# Fitting a minibinder to an Aeromonas tetratricopeptide repeat protein

A surface that mixes aromatic rings with polar and charged groups poses a double problem: a partner must cover the greasy patches while compensating the polar atoms for the water they lose. Here a 91-residue minibinder faced such a site, formed by the helices and loops of a tetratricopeptide repeat protein from Aeromonas.

Target sequence: MTYGEYTGDDAAHDMIEKEKFMKQKYQEAVSYEFGIGVDADFLKAIEIYEIAALRGHPQSNLKLGILYFHGHGVTQNINKAIKYFWKAGERGCALSYFTLGWIYDEGVLIPKDDDKAEYCYKKSAEKGNGNAQYNLSQLCLKISEKKAKKSYEKNQ

Starting binder: MDEEEKEVYEKVRDVLKNSGNKEFYERFEEVYERMSGNPDLRKIMYRIFKYALDFKIEKASDSSYFFRFEHSVDTLEDVLEVVLKEQKKKQ

This is the structural model for those sequences.
């Protein structure tokens, strides 16, 4: 058997099949997480979420981020949660960037990072998340107040 | 529907009504309407919202409610999609 020419139509087909596979795995994991048509099994749900997440499925990465953030079915691990949230955000998940922005803004289980908080809120707001836009505005006000206070104290 | 479930939904509803994010509030009400008539789905919805209500970080701001409930509603929409897909297979 000889190889046929790999074309742009072949690439589009491969992407469609990859997306179908990831969505199927995601929905299977949801079924195990919540016991829909099967007995609930958190560990199995996580294992299946990982299959889709490794292939870049945004919602699967978001879900794993949430599970590690809270410690549902796994030991809580903020560093893993952040890694999964970044992966989901980079694949277009606005909610994941909003969550990252909040984590860095509040310093949840990690030191605060206003620069990363601002970046993540901006990315989420660009995707239409109105709560991220509100939080971005509040963060910018806090930063401006800090600069003004420091400038005043320096001149005293 | 027991009183604890009703209290949870009323608390979530009050928070979302007062948030000023009408689009998100409407998403919550649509999910609630579609799931509240099925006892099994109500149990899933209750657990998700109860956890979101009980999750607290000592420095939590008002923005932490939007984060938690946005995740909750997003998750419930995915659950509903799976349930509807299973129902279509039986037809």
């Amino acid at each position: 058997m000889t190889y046929g020419e790999y074309t742009g139509d072949d690439a589009a087909h491969d992407m469609i099949e990859k997306e179908k596979f990831m969505k199927q795995k995601y929905q299977e994991a949801v079924s195990y997480e919540f016991g829909i048509g099967v007995d609930a099994d958190f560990l199995k749900a996580i294992e299946i979420y990982e299959i889709a997440a490794l292939r870049g499925h945004p919602q699967s990465n978001l879900k794993l981020g949430i599970l590690y953030f809270h410690g549902h079915g796994v030991t809580q691990n903020i560093n893993k949660a952040i890694k999964y949230f970044w992966k989901a955000g980079e694949r277009g998940c606005a909610l994941s960037y909003f969550t990252l922005g909040w984590i860095y803004d509040e310093g949840v289980l990690i030191p605060k990072d206003d620069d990363k908080a601002e970046y993540c809120y901006k990315k989420s707001a660009e995707k239409g998340n109105g709560n991220a836009q509100y939080n971005l505005s509040q963060l910018c006000l806090k930063i401006s107040e800090k600069k003004a206070k420091k400038s005043y104290e320096k001149n005293q | 529907m027991d009183e604890e479930e009703k209290e949870v939904y009323e608390k979530v509803r009050d928070v979302l009504k007062n948030s000023g994010n009408k689009e998100f509030y409407e998403r919550f009400e649509e999910v609630y309407e579609r799931m509240s008539g099925n006892p099994d789905l109500r149990k899933i919805m209750y657990r998700i919202f109860k956890y979101a209500l009980d999750f607290k970080i000592e420095k939590a701001s008002d923005s932490s409610y939007f984060f938690r409930f946005e995740h909750s509603v997003d998750t419930l929409e995915d659950v509903l999609e799976v349930v509807l897909k299973e129902q279509k297979k039986k037809q």

Nothing was measured in a laboratory: the structures were computed, and each effect was judged from the predicted interface. A script chose the mutations and applied each to the running best, initially the starting binder.

## 1. H71A

H71A, in the binder's fourth helix, was predicted to be harmless, and the running best stayed unchanged. Histidine had rested against target L62, I66 and L95 and hydrogen-bonded to T99, whereas alanine only grazed I66 and L95. New contacts from binder S61 and S63 to target W102 may have offset the loss.

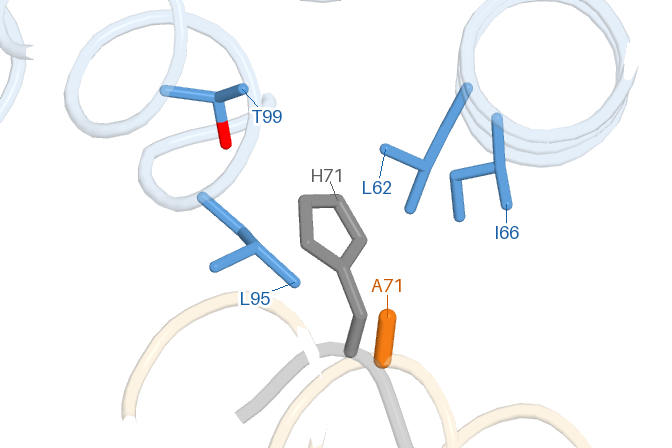
H71A beside target L62, I66, L95 and T99, with the old side chain gray, the new one orange and target residues blue. Only one of the repeated predictions is pictured each time, with dashes for its possible hydrogen bonds; some don't hold up in repeat predictions, and the text doesn't count them.

## 2. E81W

By the model, E81W made the design less likely to bind, and it was discarded. This fourth-helix glutamate had formed a salt bridge with target K23 and a hydrogen bond with Q27. Tryptophan merely leaned on Q27, suggesting that bulk was a poor substitute for charge pairing and hydrogen bonding.

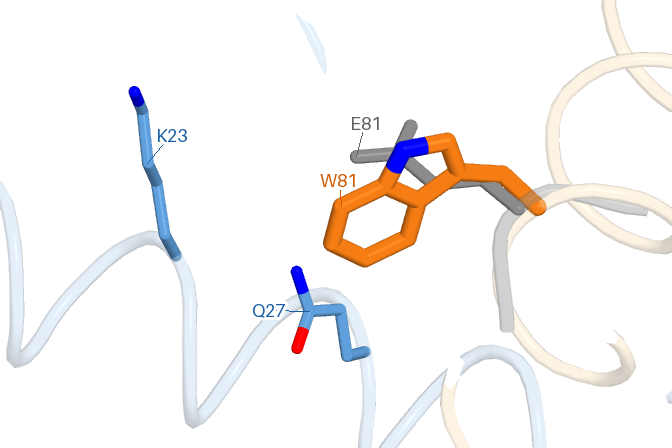
E81W with target K23 and Q27.

## 3. F55W

The loop mutation F55W made no appreciable predicted difference and was not kept. Both rings lay against target F69 and H70, and tryptophan also reached W102. Binder S61, meanwhile, lost its hydrogen bond to target E106. Broader aromatic coverage brought no net advantage.

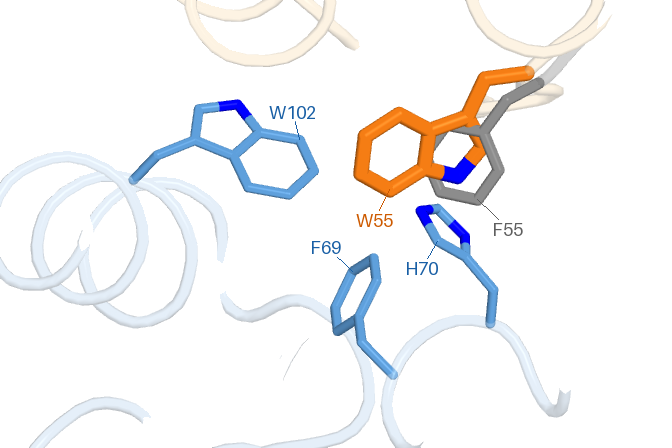
F55W with target F69, H70 and W102.

## 4. E70Y

The model found E70Y harmless but no improvement. In the fourth helix, glutamate had touched target L95 and hydrogen-bonded to N129 and N131. Tyrosine exchanged these for contact with target F98, while binder N21 and F24 settled against target N131 and L95, respectively. The new packing may have balanced the lost polar bonds.

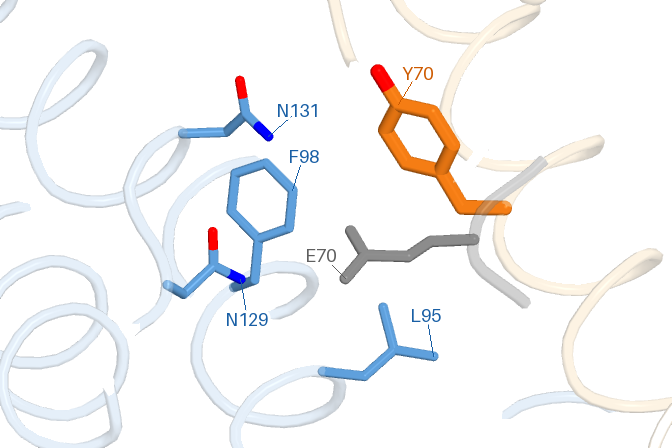
E70Y with target L95, F98, N129 and N131.

## 5. Y51P

Y51P was predicted to be harmful and was dropped. From the third helix, tyrosine had both pressed against and hydrogen-bonded to target H70 and H72, while proline made no lasting contact. Proline also lacks the backbone amide hydrogen that helices use, so local distortion may have compounded the loss of the ring.

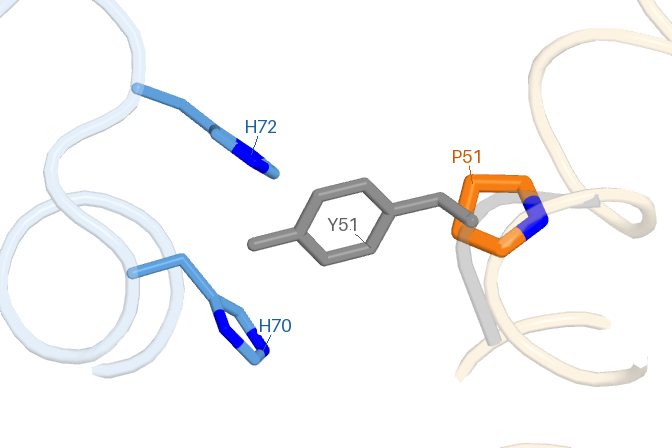
Y51P with target H70 and H72.

## 6. F66P

The F66P mutant was about as likely to bind, by the model, and was not adopted. Phenylalanine's contact with target N131 disappeared, and binder Y65 took over from S64 against target W102. This position lay near the beginning of the fourth helix, which may have made proline easier to accommodate.

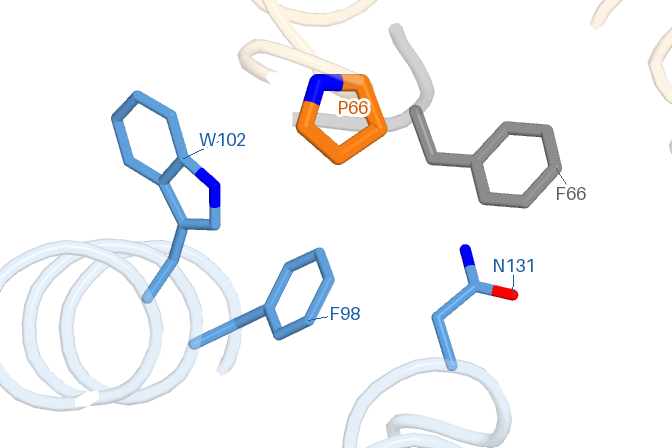
F66P with target F98, W102 and N131.

## 7. I57V

I57V was predicted to be harmless, leaving the running best in place. The loop isoleucine had spanned target W102 and V108, but valine, one carbon smaller, reached only V108. The extra reach appeared dispensable.

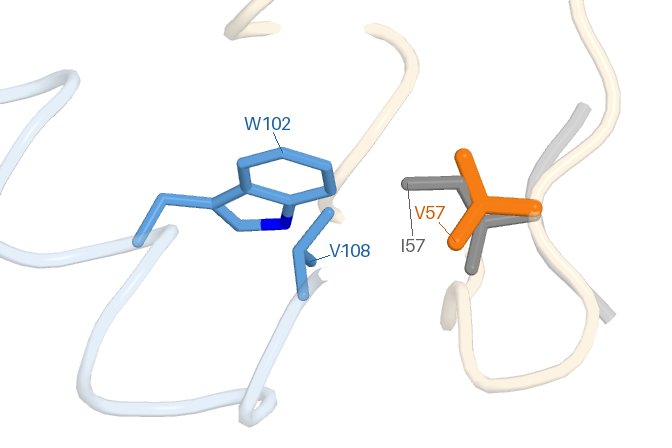
I57V with target W102 and V108.

## 8. Y51F

With Y51F, the predicted likelihood of binding held steady, and tyrosine was retained. Removing the hydroxyl erased the hydrogen bonds to target H70 and H72, leaving the ring against H70 alone. Taken with Y51P, this suggested that the ring, a regular helix or both mattered more than those bonds.

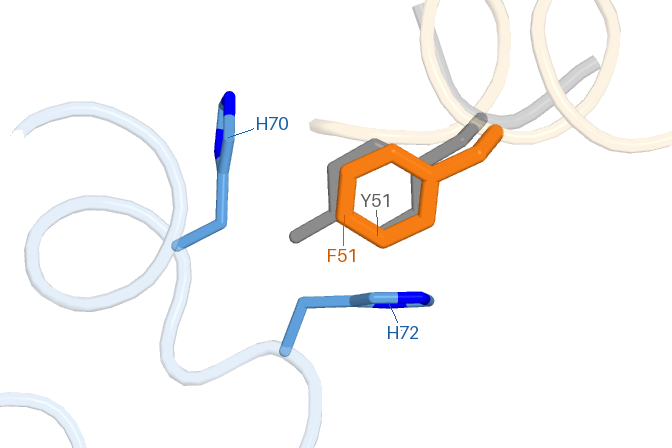
Y51F with target H70 and H72.

## 9. K59N

K59N was predicted to be helpful, and this mutant became the running best. The loop lysine had only brushed target E106, and asparagine was similarly peripheral to E106 and V108. Elsewhere, binder R68 and H71 gained contacts with target H70, while binder Y51 lost its packing there. The direct contacts did not explain the gain, though a change in loop conformation might have.

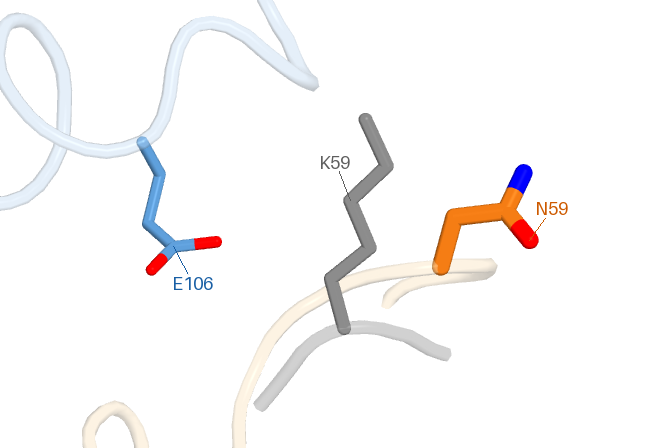
K59N with target E106.

## 10. I48A

On the new running best, I48A was neutral in the prediction and was not carried forward. The third-helix isoleucine had covered part of target F34, while alanine made no persistent contact. Other binder residues around that ring, including I44 and V79, probably covered it well enough.

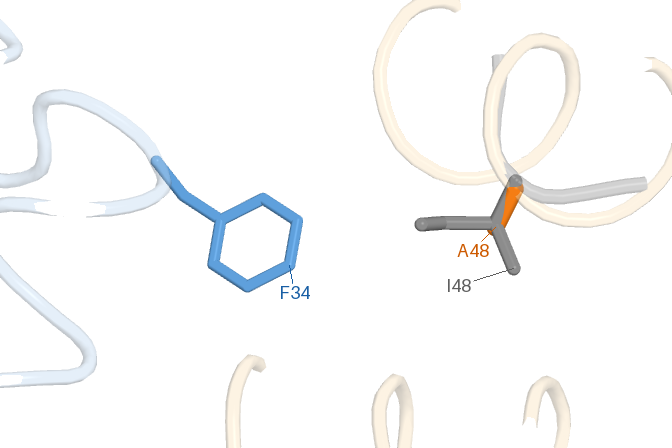
I48A with target F34.

## 11. H71Q

H71Q made the design more likely to bind, by the model, and joined K59N in the running best. Glutamine preserved histidine's contacts with target I66 and L95 and its hydrogen bond to T99, but no longer packed against T99 or bonded to H70. The backbone of binder G20 gained a hydrogen bond to target N131, and binder Y51 returned to target H70. Since alanine had earlier been merely tolerated, a flexible amide may have offered a useful compromise, keeping the polar bond without having to fit a rigid ring.

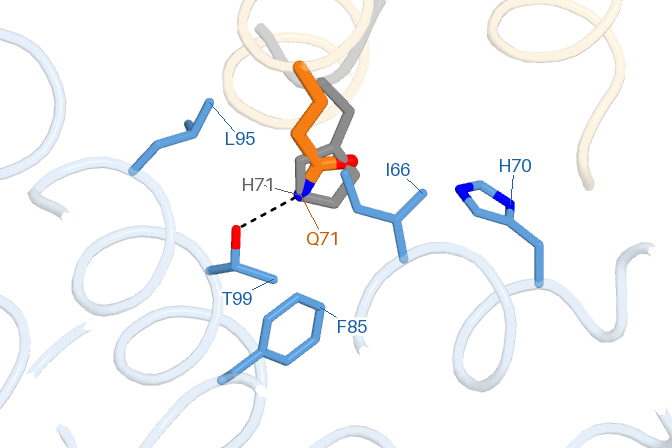
H71Q with target I66, H70, F85, L95 and T99.

## 12. N59S

The model judged N59S harmful, so asparagine stayed. Serine, like asparagine, only skimmed target E106 and V108, and it also brushed W102. Beyond the mutation, the backbone hydrogen bonds from binder G20 to target N131 and from binder S61 to target E106 vanished, and binder I57 left target L109. This position again seemed to act indirectly, perhaps through the shape of the loop.

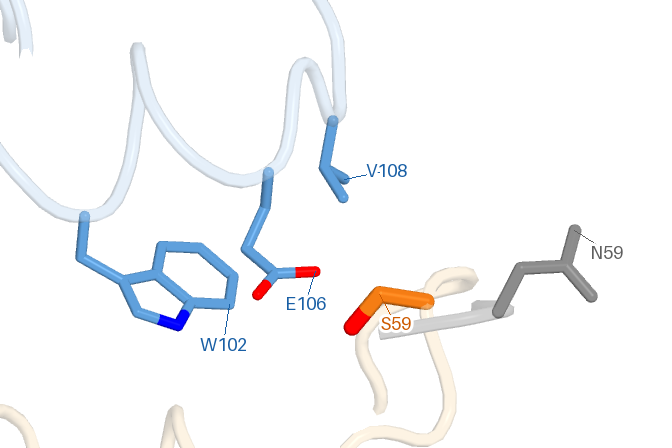
N59S with target W102, E106 and V108.

## 13. D74I

D74I was predicted to be harmless but did not displace the running best. The fourth-helix aspartate had hydrogen-bonded to target Q59, whereas isoleucine scarcely reached L62 and L95. The bond appeared expendable, and the hydrophobic replacement found little to bury. Binder S61 again lost its backbone bond to target E106, this time without a net cost.

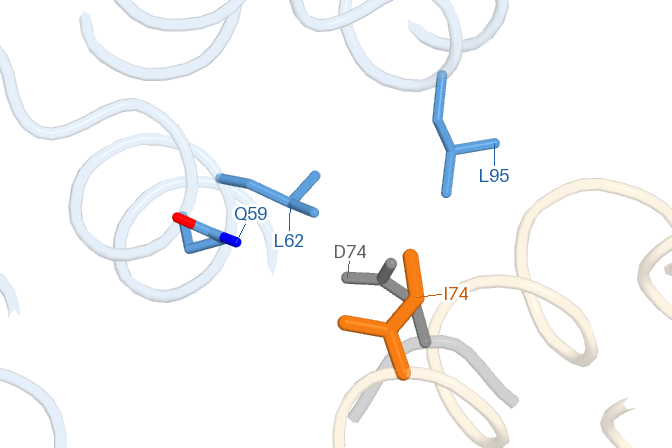
D74I with target Q59, L62 and L95.

## 14. S63L

By the model, the S63L mutant was far less likely to bind, and it was rejected. At the start of the fourth helix, serine had hydrogen-bonded to target W102, while leucine made only glancing contact with N135. Binder I57 also came away from target W102, and binder G20 and S61 lost their backbone bonds to the target. A branched hydrocarbon cannot replace a hydroxyl's bond, and its bulk probably unsettled the adjoining loop.

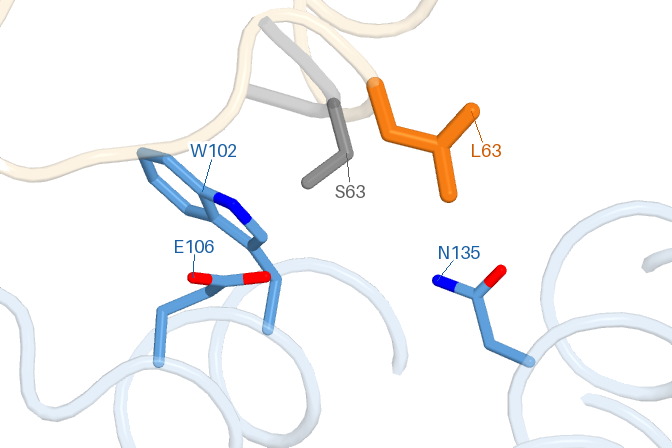
S63L with target W102, E106 and N135.

## 15. E81Y

E81Y was predicted to be harmful and was set aside. Tyrosine lay against target Q27 but reproduced neither glutamate's hydrogen bond to it nor the salt bridge to K23. The parallel with E81W strengthened the inference that this part of the target favored a carboxylate over an aromatic ring.

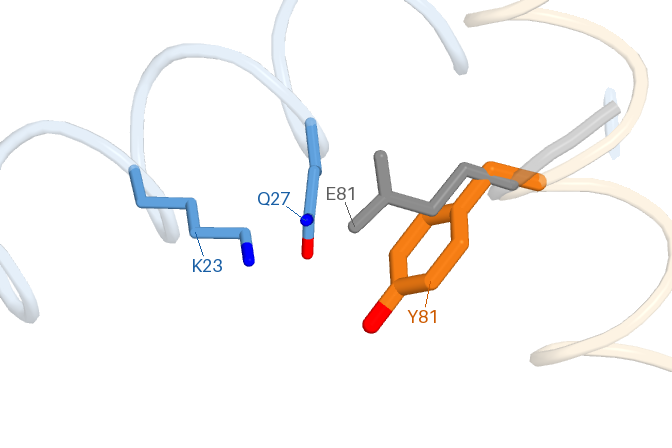
E81Y with target K23 and Q27.

## 16. I48T

I48T left the design about as likely to bind in the model, and isoleucine remained. Threonine made only faint contact with target F34, where isoleucine had packed, and binder R47 also withdrew from that ring. As with alanine, thinner coverage here was tolerated.

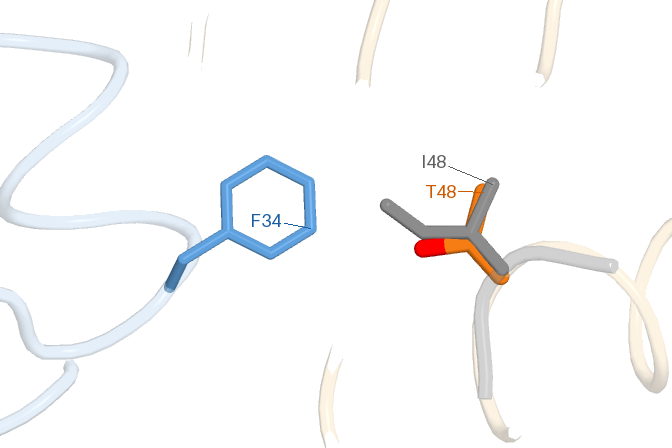
I48T with target F34.

## 17. F66W

F66W lowered the predicted likelihood of binding and was not kept. Tryptophan met the same target residues as phenylalanine, F98 and N131, but the backbone bond from binder G20 to target N131 was lost. Because proline had been tolerated in the starting binder, excess bulk seemed a likelier cause than any strict need for phenylalanine.

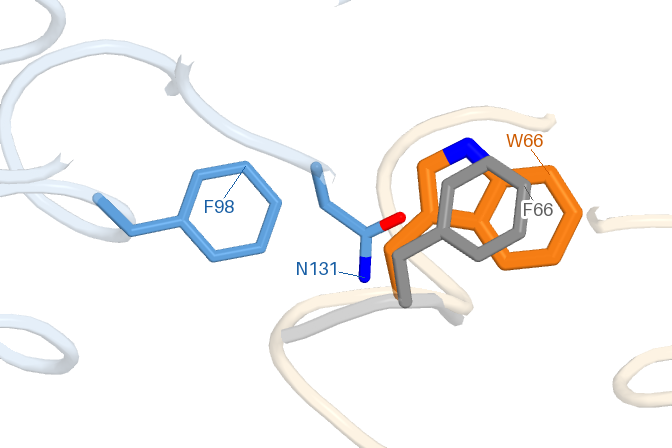
F66W with target F98 and N131.

## The final design and the target's preferences

The overall best was K59N+H71Q. By the model, it was far more likely to bind than the starting binder, and its interface was predicted with confidence.

Final binder: MDEEEKEVYEKVRDVLKNSGNKEFYERFEEVYERMSGNPDLRKIMYRIFKYALDFKIENASDSSYFFRFEQSVDTLEDVLEVVLKEQKKKQ

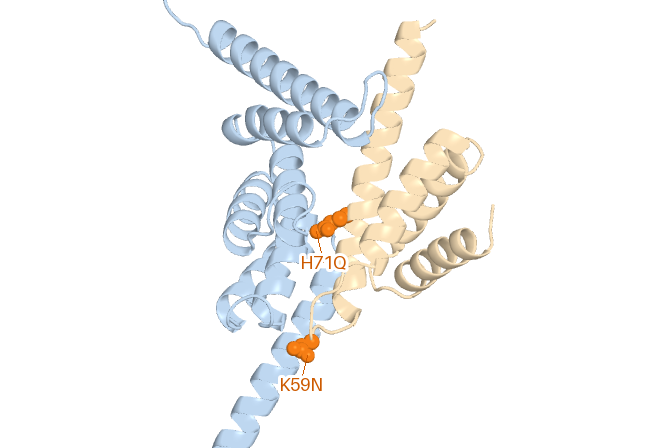
The final complex, with the target pale blue, the binder pale orange and the side chains changed by K59N+H71Q as orange spheres.

The fourth helix carried most of the modelled interface. Binder F67 sat among target F69, F98, T99 and W102, while binder T75, V79, V82 and V83 covered the patch formed by target V30, F34 and I36. These positions were never mutated, so the case for their aromatic or compact, largely nonpolar side chains rested on the structure alone.

Among the tested binder positions, the predictions favored well-placed polar groups: a small hydroxyl at 63 for target W102, glutamine at 71 for target T99, and a carboxylate at 81 for target K23 and Q27. They also favored asparagine at loop position 59 and tyrosine or phenylalanine at 51, against target H70. Binder positions 48, 55, 57, 70 and 74 tolerated the single mutations tried, without benefit. The substitutions to avoid, by the model, were proline at 51, serine at 59, leucine at 63, tryptophan at 66 and aromatic rings at 81.